# Side-chain swaps in a minibinder for an Actinomycetota protein adenylyltransferase

This site on an Actinomycetota protein adenylyltransferase mixes hydrophobic side chains with charged ones, across both helices and loops. A binder has to cover the greasy surface while leaving polar groups with partners or access to water. All structures and binding outcomes here were inferred by computation, and none was measured.

Target sequence: MSWDKYVDANGVLRNLLGITDANRLSEAEADFTRRRIRELEVHPVQGEFDIAHLQAIHRYIAQDLVSWAGELRDVNIAKQQMFCPVGNLRSYADEIFRRLATHKFLQGLSREEFISRLTSFYGDVNALHPFREFNGRTQRVFFSQLAHNASSHIAWDRLKPEQNISASVASFGGQETLMRMMFDRLIDPWVT

Starting binder, 64 residues in three helices: RELTEEERLEDEFADLAFKVREAQRNGGSEKARKLYKKFKKVVKKLIDYFSKTGKLEKFADRFF

Co-folded model of the target and the binder:
Amino acid sequence: MSWDKYVDANGVLRNLLGITDANRLSEAEADFTRRRIRELEVHPVQGEFDIAHLQAIHRYIAQDLVSWAGELRDVNIAKQQMFCPVGNLRSYADEIFRRLATHKFLQGLSREEFISRLTSFYGDVNALHPFREFNGRTQRVFFSQLAHNASSHIAWDRLKPEQNISASVASFGGQETLMRMMFDRLIDPWVT
Amino acid sequence: RELTEEERLEDEFADLAFKVREAQRNGGSEKARKLYKKFKKVVKKLIDYFSKTGKLEKFADRFF
């Protein structure tokens, strides 16, 4: 018996559009989230770069698709508990975002130090994986806003899926070099 | 029902990701390194499979 209340009997994500075909849902997910993300590029979600801000971004991006938009998951992801256990979500999030505030939201750093700290925090949020779905899109928007607030820009359109996967996998293994290289490619040299 | 190749690869990926993180948390750097090597092999299979089926971006977005 499936314990995952978020999907129907065929493993298709339950959604506000009544879509039961996986391919049709995938297309709708891409279309609706792309539109909402573009809206946020013009009018960002306001917040203090804490878990509530991340939740507000998720709510905005996923509001057309799922009833739980903006809600932290109440199940483990997959049976193997790949990401942060559900019982630790809030405490892990509080620790990560407290550290982000302690580091002044990455403001006032050299480019090299900005990339180094960005790499660490991005990996932490990725491992936190606080939502049932749309985590990647949500965290990329969050870190785009964070970078903008620190007078930087992350060119996500230069990121290839293979690079993203390889860097993220290495980050799970405690190896930050690939993700540092990823961000070095995505962030233009600063003007001196 | 029988799992698809995609579902089997995703399950193996998730299992190894969890085990790698656990080994890192417990201070077992040798154990973590061995698990990470296995994890990389599974990831290579995933990249190959999803590249051939045009689903690599979707997979990346779901997990990263």
């Amino acid at each position: 018996m499936s314990w995952d209340k978020y999907v129907d009997a065929n493993g298709v994500l339950r959604n506000l559009l009544g879509i039961t075909d996986a391919n049709r849902l995938s297309e709708a997910e891409a279309d609706f989230t792309r539109r909402r993300i573009r809206e946020l590029e013009v009018h960002p979600v306001q917040g203090e770069f804490d878990i509530a801000h991340l939740q507000a971004i998720h709510r905005y991006i996923a509001q057309d698709l799922v009833s739980w938009a903006g809600e932290l998951r109440d199940v483990n992801i997959a049976k193997q508990q790949m990401f942060c256990p559900v019982g630790n979500l809030r405490s892990y999030a509080d620790e990560i975002f407290r550290r982000l505030a302690t580091h002044k939201f990455l403001q006032g750093l050299s480019r090299e130090e900005f990339i180094s700290r960005l790499t660490s925090f991005y990996g932490d949020v990725n491992a936190l994986h606080p939502f049932r779905e749309f985590n990647g899109r949500t965290q990329r928007v969050f870190f785009s806003q964070l970078a903008h607030n620190a007078s930087s820009h992350i060119a996500w359109d230069r990121l290839k899926p293979e690079q993203n996967i390889s860097a993220s996998v290495a980050s799970f293994g405690g190896q930050e070099t690939l993700m540092r290289m990823m961000f070095d490619r995505l962030i233009d040299p600063w003007v001196t | 029902r029988e799992l698809t190749e995609e579902e089997r690869l995703e399950d193996e990926f998730a299992d190894l990701a969890f085990k790698v993180r656990e080994a890192q948390r417990n201070g077992g750097s040798e154990k973590a390194r061995k698990l990470y090597k296995k994890f990389k092999k599974v990831v290579k299979k995933l990249i190959d499979y999803f590249s051939k089926t045009g689903k690599l971006e979707k997979f990346a977005d779901r997990f990263f």

Each variant was built on the baseline, the best design up to that point, and compared with it. Residues belong to the binder unless marked as the target's.

## Variant 1: A to F at position 17, D to E at position 61

With these swaps, the binder ended up with about the same predicted affinity as the baseline. In helix 1, A17 had touched target M82, and the phenyl ring also reached target F83 and F172. In helix 3, E61 kept the salt bridge to target R140 and added one to target R137. The extra contacts brought no net benefit, and neither swap was kept.

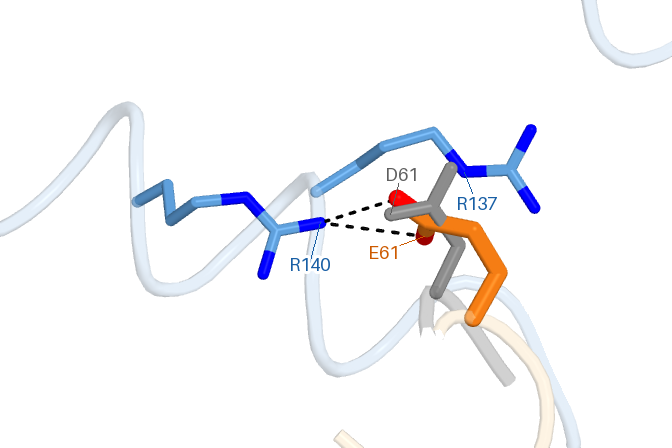
D to E at position 61 beside target R137 and R140, with the old side chain gray, the new one orange and target residues blue. Only one of the repeated predictions is pictured each time, with dashes for its possible hydrogen bonds; the discussion ignores those that don't recur across predictions.

## Variant 2: A to F at position 17, K to E at position 58

No effect on affinity was expected from this pair. F17 traded target M82 for target F83 and F172, while E58 hydrogen-bonded to target S26, which lysine had only rested against. The starting design remained the baseline.

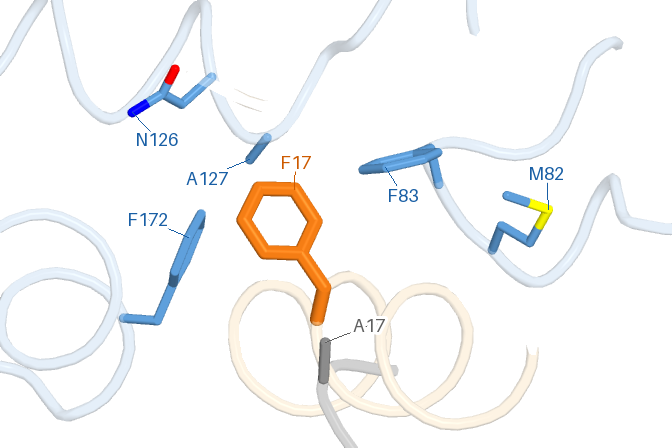
A to F at position 17, with target M82, F83, A127 and F172.

## Variant 3: I to V at position 47, S to K at position 51, K to E at position 58

Relative to the baseline, these swaps made a far better predicted binder. In helix 2, the smaller V47 still touched target I165, and K51 lay against target E162, which serine had only grazed. E58 hydrogen-bonded to target S26, despite the like charge of target E29 nearby. Elsewhere, R1 and D11 gained contacts.

Placing lysine near a carboxylate may have helped, but no swap was tested alone. All three entered the baseline.

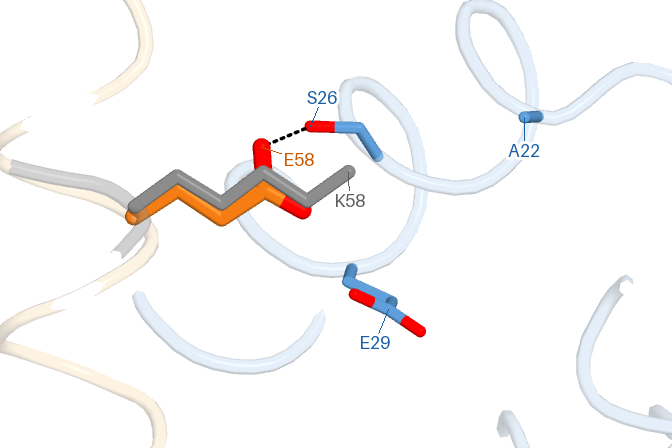
K to E at position 58, with target A22, S26 and E29.

## Variant 4: R to I at position 1, R to I at position 25, Y to L at position 36

Carrying these swaps, the binder was predicted to bind far worse. I1 lost arginine's hydrogen bond to the backbone of target A9 and its contact with target N10. Position 25 had no stable partner before or after. L36 kept target G173 but, unlike tyrosine, missed target V169. Either set of losses could have mattered, and the swaps were dropped.

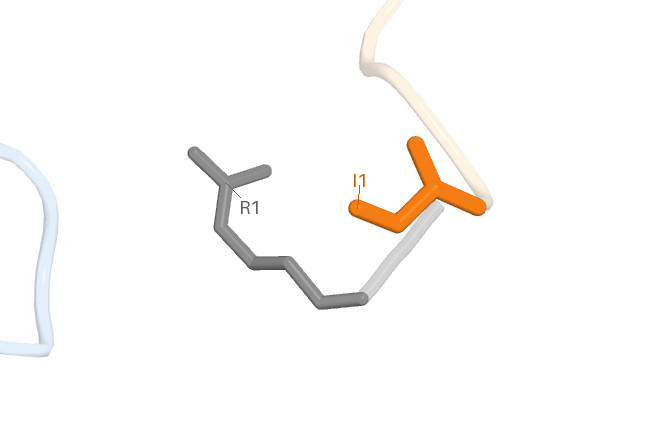
R to I at position 1, with the old binder laid onto the new pose and no target residue close enough to draw.

## Variant 5: R to K at position 21

Modelled binding for this variant came out level with the baseline. Lysine preserved the salt bridge to target D124 and the packing against target A127 and F172, losing a hydrogen bond to the backbone of target S171. Either long, positive side chain apparently served in this pose. R21 stayed.

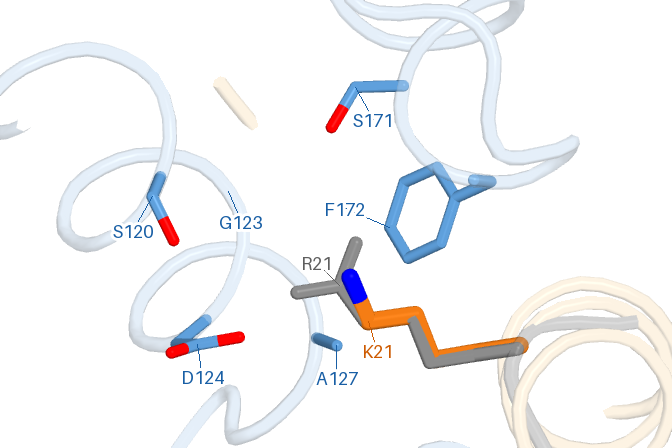
R to K at position 21, with target D124, A127, S171 and F172.

## Variant 6: Q to L at position 24, Y to R at position 36

These swaps left a much weaker predicted binder and were discarded. Q24 had hydrogen-bonded to the backbone of target G173, and Y36 had covered target V169 and G173. The variant could not be placed reliably, so its contacts were unknown. Plausibly, leucine's inability to form that bond or arginine's charge on a nonpolar patch was costly.

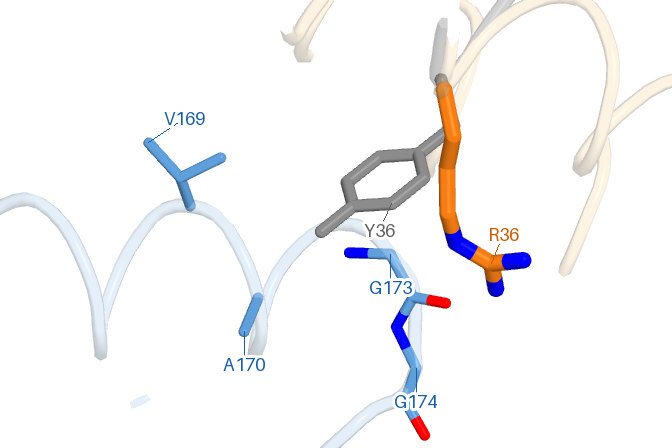
Y to R at position 36, laid onto the earlier design's pose, with target V169, A170, G173 and G174.

## Variant 7: F to W at position 63

The computed effect on affinity was strongly detrimental. F63 had sat against target F83 and H129, whereas tryptophan touched target M82 and F83. In helix 1, A14 lost its backbone hydrogen bond with target F83, suggesting that the bulkier ring disturbed the neighboring interface. F63 stayed.

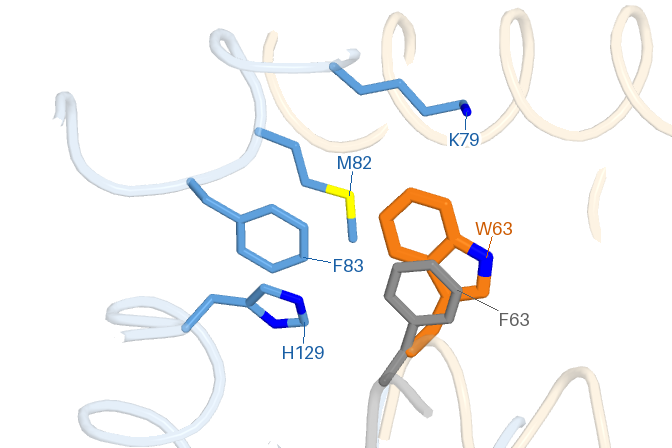
F to W at position 63, with target K79, M82, F83 and H129.

## Variant 8: D to E at position 11, A to P at position 60, F to N at position 63

Against the baseline, this trio made a far poorer predicted binder and was dropped. D11 had touched target A78, A60 target P161 and I165, and F63 target F83 and H129. No trustworthy pose emerged for comparison. Proline lacks a backbone NH and may have disrupted helix 3, though its effect was not isolated.

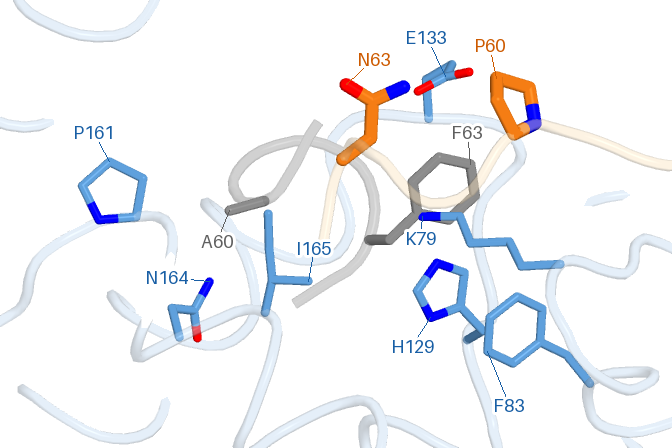
F to N at position 63 and A to P at position 60, with target F83, H129, P161 and I165.

## Variant 9: D to P at position 61

With proline here, the binder was expected to bind far worse. The backbone hydrogen bonds with target G136 and R137 survived, but the salt bridge to target R140 and the packing against target R137 disappeared. Since glutamate had been tolerated in variant 1, the lost charge, strain in the helix or both were likely causes. D61 stayed.

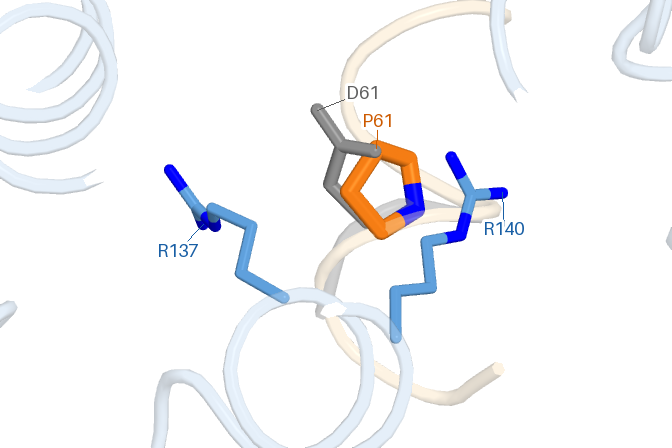
D to P at position 61, with target R137 and R140.

## Variant 10: L to K at position 56, F to L at position 64

Predicted binding showed a large loss, and the pair was rejected. L56 had nestled against target P161, E162 and I165, but lysine left that patch for target E27. L64 kept its backbone hydrogen bonds and its contacts with target I165 and S168. This pointed toward position 56, although losing the terminal ring could also have hurt.

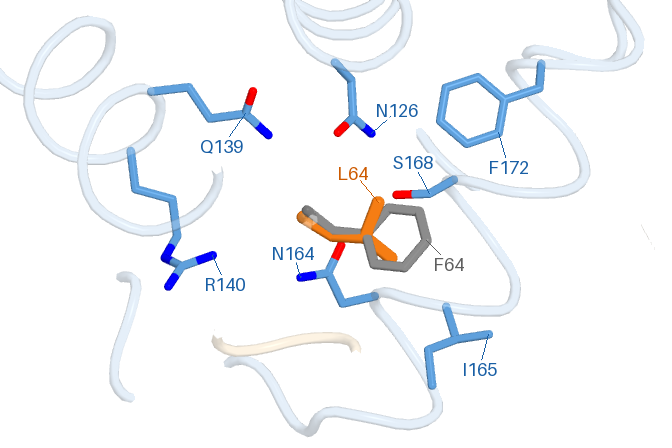
F to L at position 64, with target R140, N164, I165, S168 and F172.

## Variant 11: A to I at position 14, K to H at position 51

After these swaps, the binder was modelled as binding much like the baseline. I14 touched target H129 in place of target M82 and F83, and H51 gave up lysine's contact with target E162. Those contacts seemed dispensable or were compensated, which cautioned against crediting K51 alone for variant 3. Neither swap was kept.

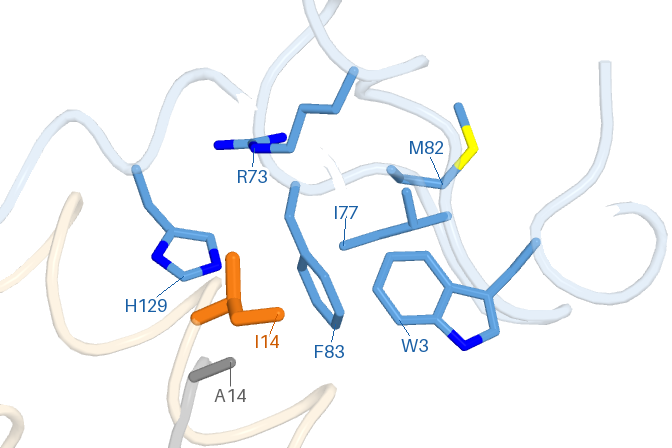
A to I at position 14, with target M82, F83 and H129.

## Variant 12: K to Q at position 55, E to T at position 58

The expected effect on affinity was negligible. K55 and E58 had hydrogen-bonded to target N23 and S26, respectively, and neither replacement found a lasting partner. These bonds probably contributed little, perhaps because water competes for them. The baseline stood.

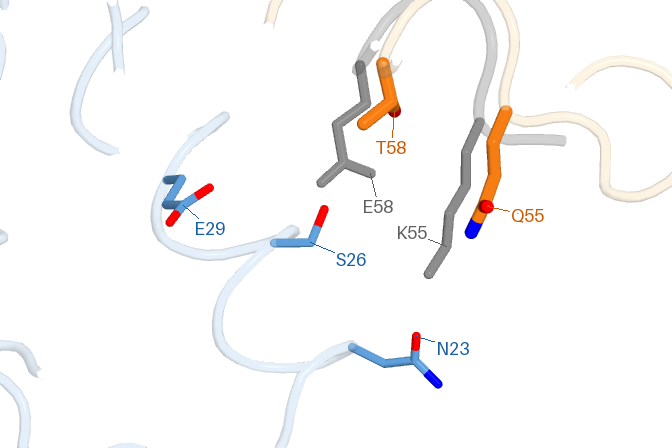
E to T at position 58 and K to Q at position 55, with target N23, S26 and E29.

## Variant 13: F to Y at position 39, F to H at position 63

Compared with the baseline, this pair made a better predicted binder, and both swaps were carried forward. Y39 kept phenylalanine's packing against target V169 and F172, while H63 let go of target F83 and H129.

The pose shifted. Q24 and Y36 gained hydrogen bonds to the backbones of target F172 and V169, respectively, and K40 reached target V169. The benefit may have come from this reseating, which could not be assigned to either swap.

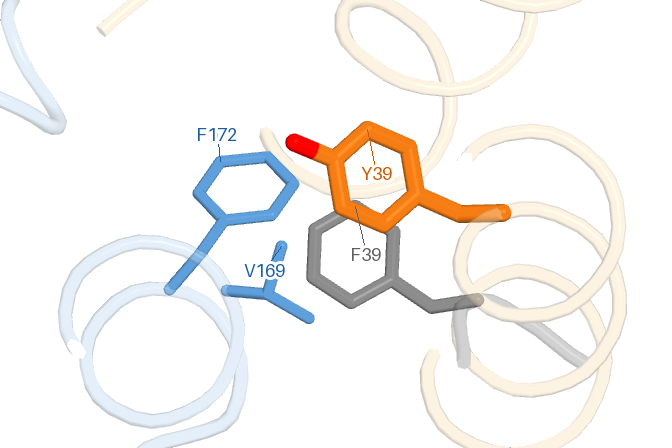
F to Y at position 39, with target V169 and F172.

## Variant 14: A to V at position 14, F to Y at position 64

Bearing these swaps, the binder was computed to bind far worse, and both were dropped. V14 touched target M82, where alanine had lacked a steady partner. Y64 kept target I165 and S168 but lost target V169, and the pose moved. A hydroxyl may have suited that spot poorly, but the contacts did not clearly explain so large a loss.

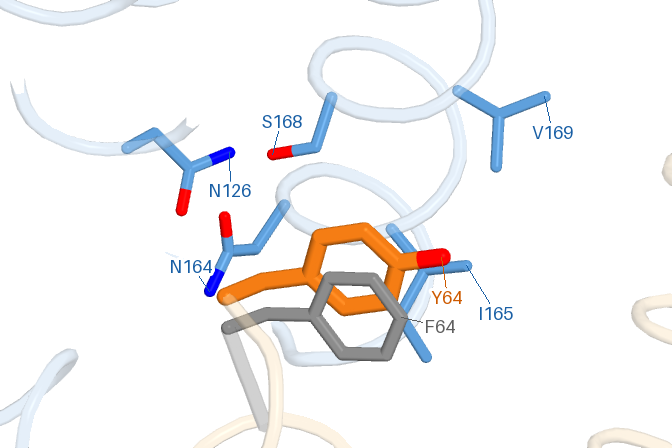
F to Y at position 64, with target N164, I165, S168 and V169.

## Variant 15: A to F at position 17

Modelled binding showed a gain over the baseline, and the swap was kept. Alanine had scarcely reached target F172, whereas the ring packed against target A127, H129 and F172. F18, R21 and R25 also gained contacts.

The same swap had brought no net gain in variants 1 and 2. The changed pose probably offered the ring a better niche, though the earlier companion swaps could have masked a benefit.

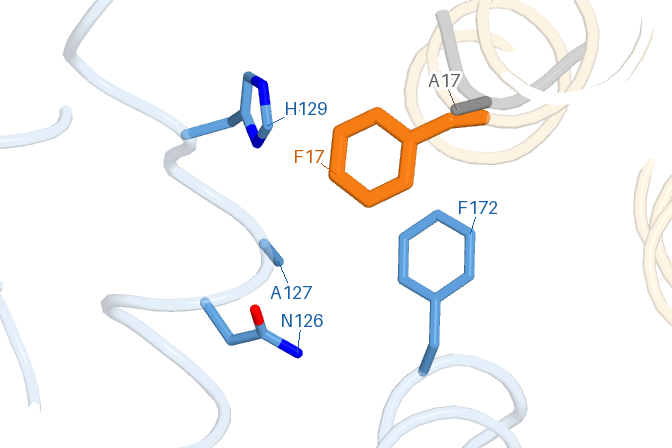
A to F at position 17, with target N126, A127, H129 and F172.

## The resulting design

Variant 15 was the best overall, with a confidently modelled interface and far better predicted binding than the start. It carried six swaps, giving F17, Y39, V47, K51, E58 and H63.

Final sequence: RELTEEERLEDEFADLFFKVREAQRNGGSEKARKLYKKYKKVVKKLVDYFKKTGKLEEFADRHF

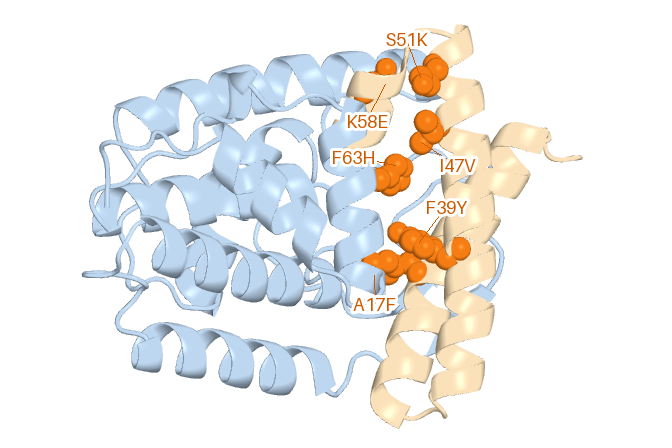
The whole final complex, with the target pale blue, the binder pale orange and side chains that differ from the start as orange spheres.

## What this target wants

The predictions favored hydrophobic coverage of target P161, I165, V169 and F172. Aromatic rings at positions 17, 36, 39, 59 and 64 supplied it, together with aliphatic side chains at 43, 47, 56 and 60. Only F17 was shown to help as a single swap. Polar support came from an acid at 61 facing target R137 and R140, a long basic residue at 21, and hydrogen bonds from Q24 and Y36 to the target's backbone. Polar contacts at 51, 55 and 58 appeared more forgiving.

The predictions argued directly against tryptophan at 63 and proline at 61. With less certainty, because these swaps came in groups, they also disfavored proline at 60, lysine at 56, and replacing Y36 or F64. Added contacts did not reliably improve predicted binding, and a swap that brought nothing in one background was worth retesting after the pose moved.